# Designing a minibinder for a Gfo/Idh/MocA family protein

The target is a Gfo/Idh/MocA family protein from Faecalitalea cylindroides.

Target sequence: MKIGTIGTGVIVDRMIQAVNMTDHMSIEAVYSRSEQKACEYAQKHGVKKYYWNLDEMLNDPDIDTIYVASPNSLHYSQSKKA

Starting binder sequence: SSILEDLLELVKNATEVFNKNSDTIEADTDDDDTTIFPSYLYVRDKDSGEILVVAFDYIFDKNGKLIGVDFYAGYYDSFSQ

Structure prediction before any mutation:
Amino acid sequence: MKIGTIGTGVIVDRMIQAVNMTDHMSIEAVYSRSEQKACEYAQKHGVKKYYWNLDEMLNDPDIDTIYVASPNSLHYSQSKKA
Amino acid sequence: SSILEDLLELVKNATEVFNKNSDTIEADTDDDDTTIFPSYLYVRDKDSGEILVVAFDYIFDKNGKLIGVDFYAGYYDSFSQ
């Protein structure tokens, strides 16, 4: 399971930690509306990719799973694109 | 299936992380009730291209401690806006 995350709040922080407890799941990318925040968040968690264009993350062939926490952003309608 | 096994392991690990860090989650303290924090996983089946949607709620008490996780699953291969 190769995961891209939407959001940068504390709930996402904990989910990344939970994924990192496994060896068969990984956080492949993080998304934020701001390029700077996406980059900073990826560096904070040691995530290798970051996006600020959601369509680009949704089209990444290395990502098969999207995690969304918090109701304050558009969620599953963007993640169904494939 | 492997997707279900991965989901259950992730929920188990997330529960451990939240309990370890419960003092750092700021729940809505305006109420004496529990706080519900919605989360979603959208998992693409690589064979069919269908998307499994798992919606789950983290349930926190008024002190920010995780006391439950409720989740639902379903295939979602189309969505009207």

Every structure and every effect on binding described here is predicted by computation, not measured.

## The first strand

Step 1. What does L41M, in the binder's first strand, do to the starting design?

Result: Predicted binding is improved, and this design becomes the current lead. L41 packs against the target's Y67; methionine keeps that contact and also reaches the target's M15 and T65. Its longer, flexible side chain probably fills this largely nonpolar patch better, although binder F56 loses touch with target M15.

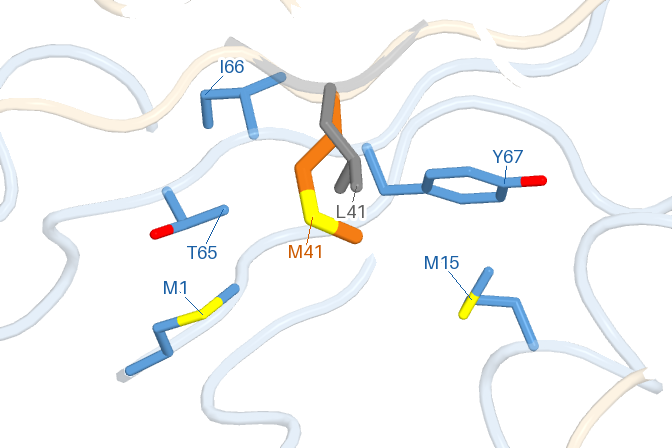
L41M near target M15, T65 and Y67, with the old side chain gray, the new one orange and target residues blue. The close-ups each come from a single predicted structure, whose polar contacts are dashed; the text counts only contacts that most of the models share.

Step 2. What about V43I, farther along the same strand?

Result: The replacement is predicted to be harmless, and the current lead stays. Valine rests on the target's T65, and the slightly larger isoleucine touches target M1 as well. There seems to be room for the extra carbon, but little reward for it.

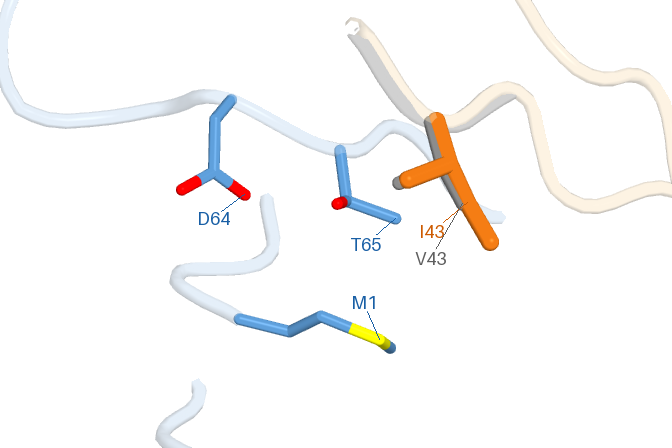
V43I beside target M1, D64 and T65.

## The helix and the surrounding loops and strands

Step 3. How does the binder fare with F18Y in the helix, K46R in a loop and Y58I in the second strand?

Result: It is a poorer predicted binder and is set aside. F18 packs on the target's I11 and R14, whereas tyrosine keeps R14 but trades packing on I11 for a hydrogen bond to its backbone. Y58 packs on target I11 and hydrogen-bonds to target Y67; isoleucine only grazes them. R46 gains a salt bridge to target D64. Weaker coverage of I11 may outweigh that gain, though no replacement is tested separately.

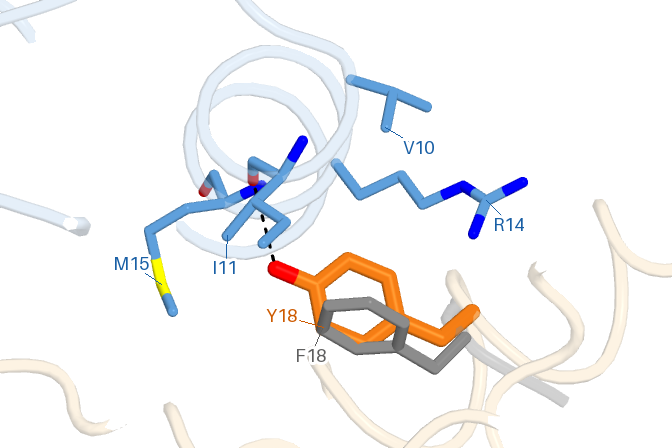
F18Y with target V10, I11, R14 and M15.

Step 4. What happens with D6N and L10F, both in the helix?

Result: Predicted binding is reduced, so neither is kept. D6 hydrogen-bonds to the target's H24 and packs on its M1 and M25, while the uncharged asparagine hardly meets them. F10 covers the same target residues as leucine: M15, A18, V19 and M25. Binder E9 also loses its hydrogen bond to H24. Either the lost polar contacts or the bulkier ring could be responsible.

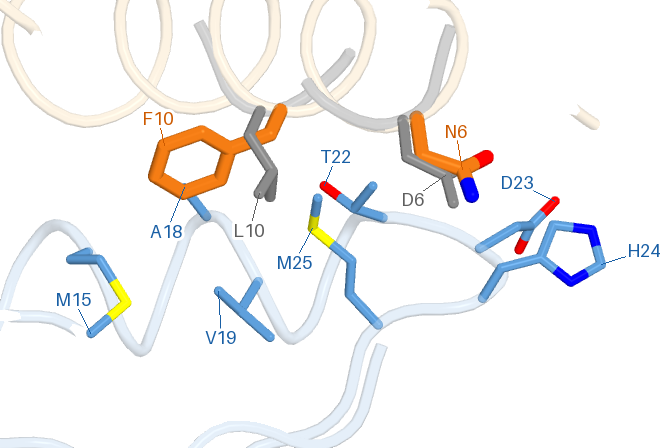
D6N and L10F with target M15, A18, V19 and T22 through M25.

Step 5. What follows from E16Q in the helix, with D28Y and K46H in loops?

Result: The combination is predicted to be harmful and is dropped. Binder position 16 only brushes the target's M21 with either side chain, and position 28 has no steady target contact. H46 gains a hydrogen bond to target D64, while binder Y42 loses one to target H75. These contacts do not clearly explain the decline.

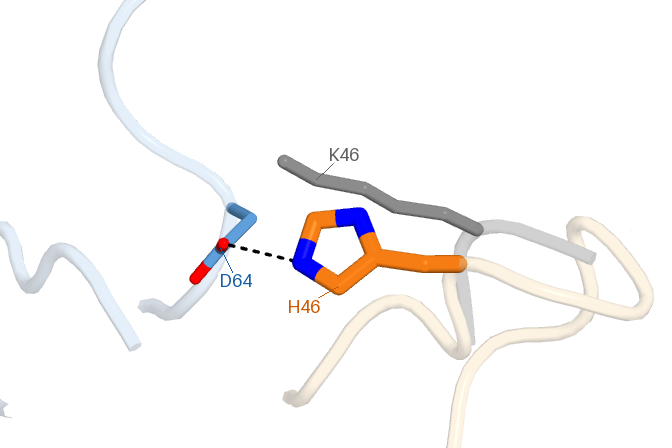
K46H beside target D64.

Step 6. How do L10H in the helix and P38I in the first strand affect the design?

Result: Predicted binding is unchanged, and the current lead stands. Histidine gives up leucine's packing on the target's M15 but hydrogen-bonds to its Y67. P38 scarcely touches the target, whereas I38 forms a backbone hydrogen bond with target S70; unlike proline, isoleucine has a backbone NH to offer. The binder also shifts position, and gains and losses may cancel.

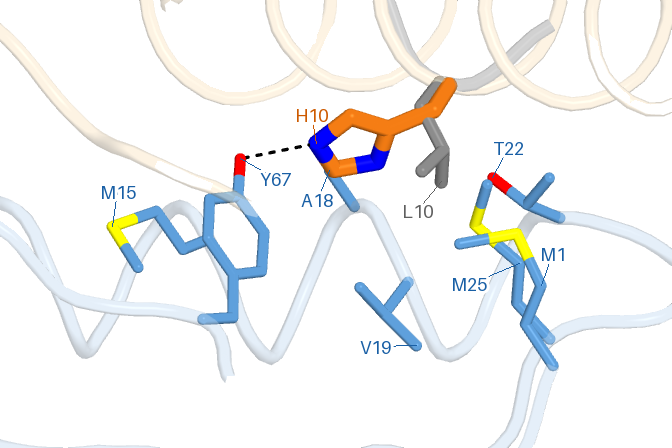
L10H among target M15, A18, V19, M25 and Y67.

Step 7. What if L10F comes with P38F and, in the second strand, F56Y?

Result: This is a poorer predicted binder, and it goes no further. F10 again reaches the same target residues as leucine, and F38 bonds to the backbone of target S70. F56 lightly touches target Y67, but Y56 has no steady contact. Binder D6 and E9 both lose hydrogen bonds to target H24. L10F is shared with step 4, which casts suspicion on it without proving it responsible.

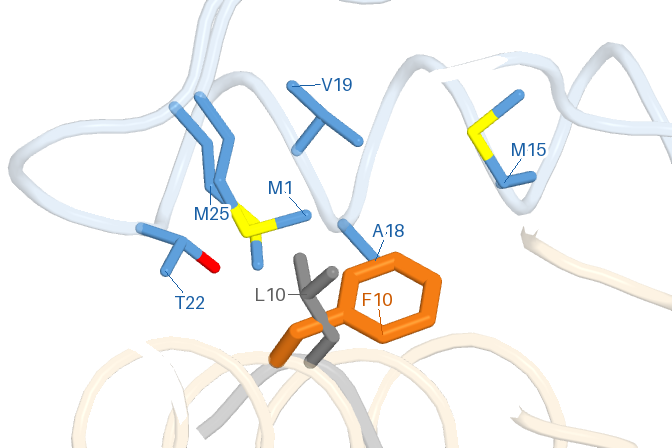
L10F among target M15, A18, V19 and M25.

Step 8. What comes of E9K and V17A in the helix, together with V43I?

Result: Predicted binding is improved, and all three pass into the current lead. E9 packs on the target's T22 and hydrogen-bonds to its H24, while lysine barely reaches T22. Alanine keeps valine's contact with target R14 but leaves Q17, and I43 moves from target T65 to M1. Binder N13 now bonds to the backbone of target M21 instead of A18.

V43I alone makes no difference, so the helix replacements probably matter. A smaller residue at 17 might let the helix settle more comfortably, but the contacts do not establish this.

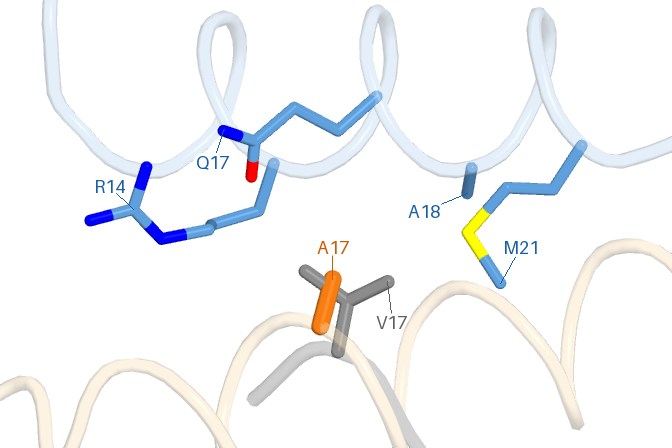
V17A facing target R14, Q17, A18 and M21.

Step 9. What is the effect of L7E in the helix, D23E in the following loop and Y76F in the third strand?

Result: Predicted binding is greatly reduced, and the set is discarded. In the current lead, binder D23 forms a salt bridge with the target's R14. Glutamate has the same charge, yet makes no steady contact, and the binder shifts, with its L10 leaving target M15. Positions 7 and 76 have no steady target contact before or after. The lost salt bridge may matter, but so may a charge at position 7, which could disturb the binder's own packing.

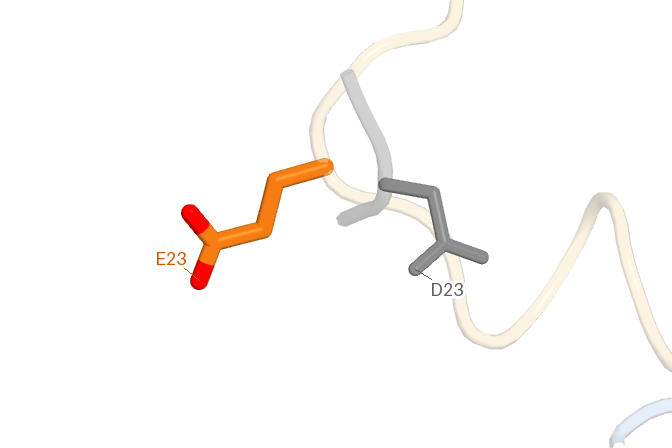
D23E, with the old binder laid onto the new pose and no target residue near enough to draw.

Step 10. What do A14L in the helix and G68S in the third strand bring?

Result: The design is a better predicted binder and becomes the current lead, carrying both. Binder A14 just grazes the target's A18, whereas leucine packs against target R14, M15 and A18. Binder M41 regains contact with target M15 too. Position 68 makes no steady target contact either way, so filling a gap with leucine is the likelier cause, although it is not tested alone.

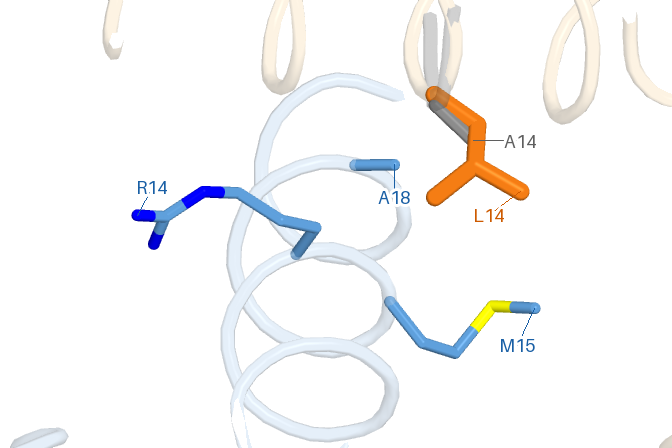
A14L against target R14, M15 and A18.

## The strand tyrosines and the rim

Step 11. What happens when Y42F and Y58F remove a hydroxyl from each of the first two strands?

Result: The pair is predicted to be harmless and is not adopted. Binder position 42 keeps its backbone hydrogen bond with the target's I66, which needs no hydroxyl. F58 loses the hydrogen bond to target Y67 but still packs on I11. The ring appears to be the useful part of Y58, consistent with the decline when isoleucine replaces it in step 3.

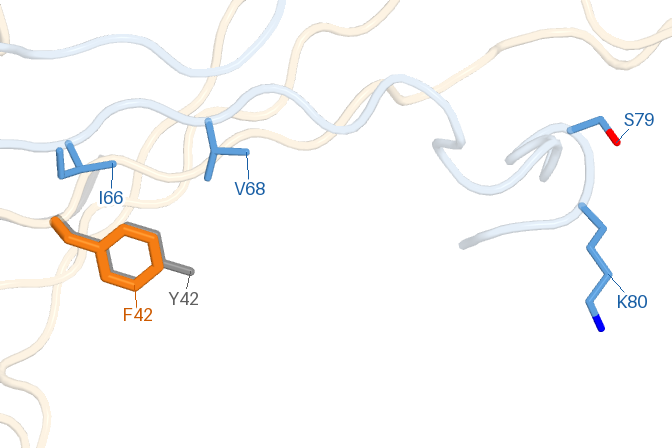
Y42F near target I66, V68, S79 and K80.

Step 12. How does D77E, in a loop near the binder's C-terminus, fare?

Result: Predicted binding is unchanged, so the current lead keeps D77. Neither acid contacts the target steadily, and lengthening a side chain while preserving its charge plausibly matters little here.

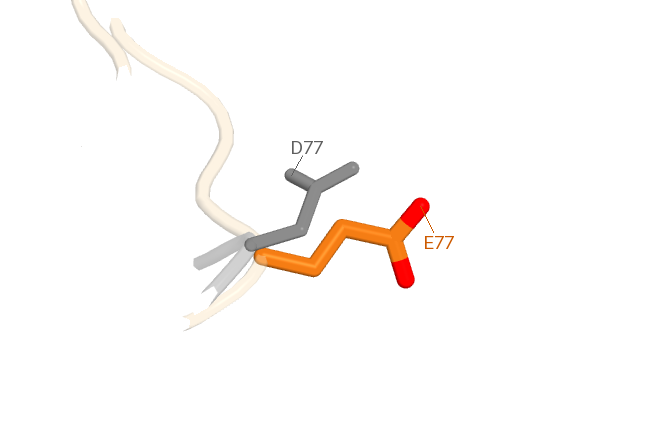
D77E, with no target residue close enough to appear.

Step 13. What about V11S and K20E, both in the helix?

Result: Together they are predicted to be harmless, and neither is retained. Binder position 11 has no steady target contact as valine or serine. K20 has none either, but E20 hydrogen-bonds to the target's Q17, as binder N21 now does. Such bonds at the rim probably gain little over bonds to water.

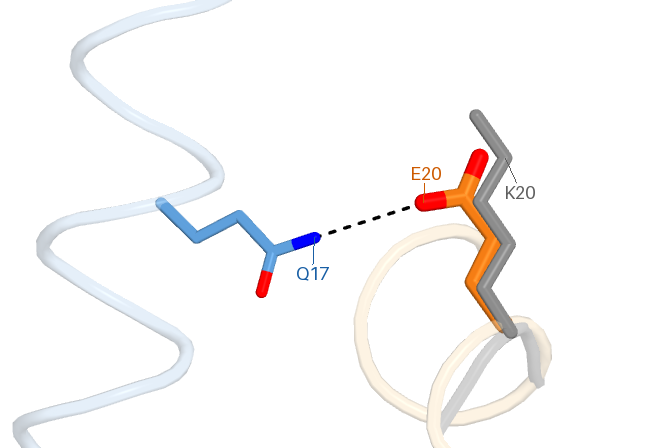
K20E beside target Q17.

Step 14. What does Y58F do when paired with E16K in the helix?

Result: Predicted binding stays about the same, and so does the current lead. K16 packs on the target's M21, which glutamate only brushes. F58 again holds target I11 without bonding to Y67, further suggesting that the hydroxyl is dispensable.

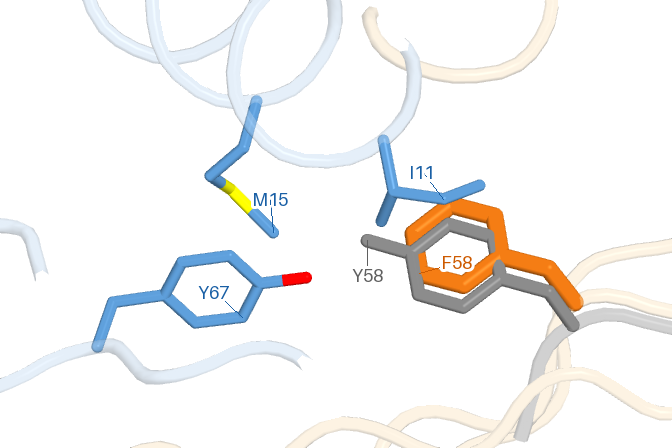
Y58F with target I11, M15 and Y67.

## The helix face and the chain ends

Step 15. How does the helix respond to L14F and A17G?

Result: The pair is predicted to be harmful and is rejected. F14 keeps leucine's contacts with the target's R14 and M15, but exchanges A18 for I11. Meanwhile binder F18 loses target I11, and binder M41 and F56 lose target M15, suggesting that the ring crowds its neighbors. Glycine barely reaches target R14, where alanine packs, and tends to destabilize helices. Either replacement could contribute.

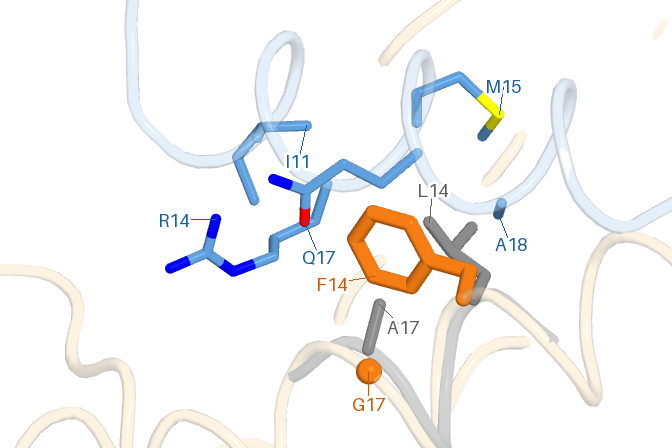
L14F and A17G facing target I11, R14, M15, Q17 and A18.

Step 16. What does S1L do at the binder's N-terminus?

Result: It gives a poorer predicted binder, so serine stays. S1 hydrogen-bonds to the target's H24. Leucine packs against that histidine instead, and binder D6 loses its contact with it. This lone replacement suggests that a small polar residue suits the spot better than a larger hydrophobic one.

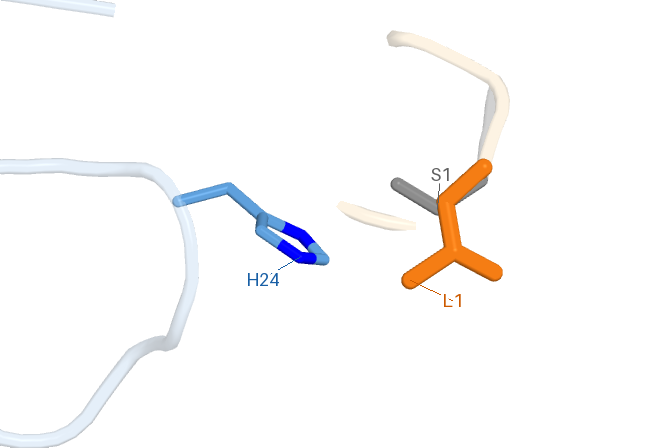
S1L beside target H24.

Step 17. What does K20E do on its own?

Result: Predicted binding is unchanged, and the current lead keeps K20. Glutamate only skims the target's Q17, where lysine has no steady contact. As in step 13, the charge at this position seems unimportant.

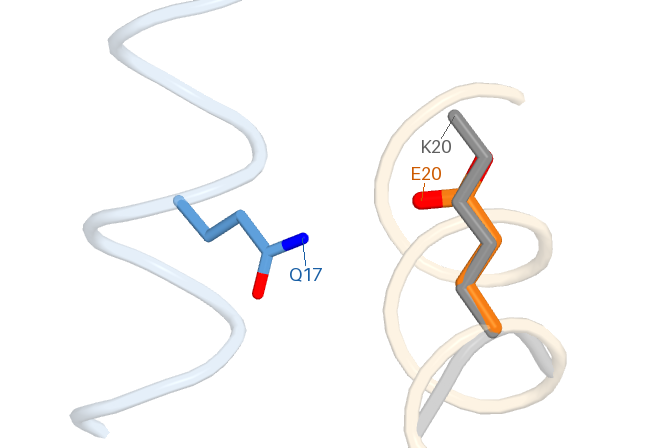
K20E near target Q17.

Step 18. What comes of L7I in the helix, Y42F in the first strand and S80I near the C-terminus?

Result: The set is predicted to be harmless and is not taken up. I7 touches the target's M1, unlike leucine. F42 keeps the backbone bond to target I66 and adds packing on S79, while binder position 80 has no steady contact either way. Binder S1 loses its bond to target H24, so small gains may be offsetting a loss.

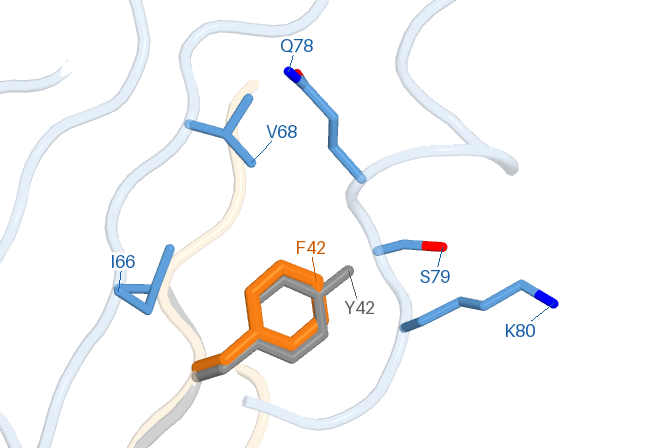
Y42F with target I66, V68, Q78, S79 and K80.

## What the target wants

The best design is that of step 10, combining E9K, A14L, V17A, L41M, V43I and G68S. It is a far better predicted binder than the start, and its interface is modelled with confidence.

Final binder sequence: SSILEDLLKLVKNLTEAFNKNSDTIEADTDDDDTTIFPSYMYIRDKDSGEILVVAFDYIFDKNGKLISVDFYAGYYDSFSQ

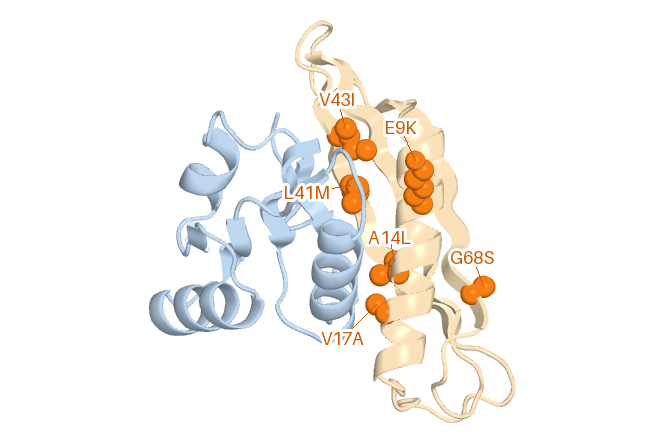
The final complex, with the target pale blue, the binder pale orange and the side chains that differ from the start as orange spheres.

The predictions favor a binder strand whose backbone, at Y40, Y42 and R44, pairs with the target's V68, I66 and D64. Beside it they favor well-fitted hydrophobic side chains around target M15: methionine at binder position 41, the only gain shown in isolation, and leucines at 10 and 14. Aromatic rings at binder positions 18, 37, 58 and 60 cover target I11, with either tyrosine or phenylalanine serving at 58.

At the edges, the favored design has alanine at 17 and aspartate at 23 against target R14, serine at 1 near target H24, and asparagine at 13 bonding to target M21 and T22. Added polar contacts from binder positions 20 and 46 bring no predicted gain in the designs tried.

The predictions argue against leucine at binder position 1. More tentatively, since these come in groups, they disfavor phenylalanine at 10 or 14, glycine at 17, losing the ring at 58, and above all the combination of L7E, D23E and Y76F.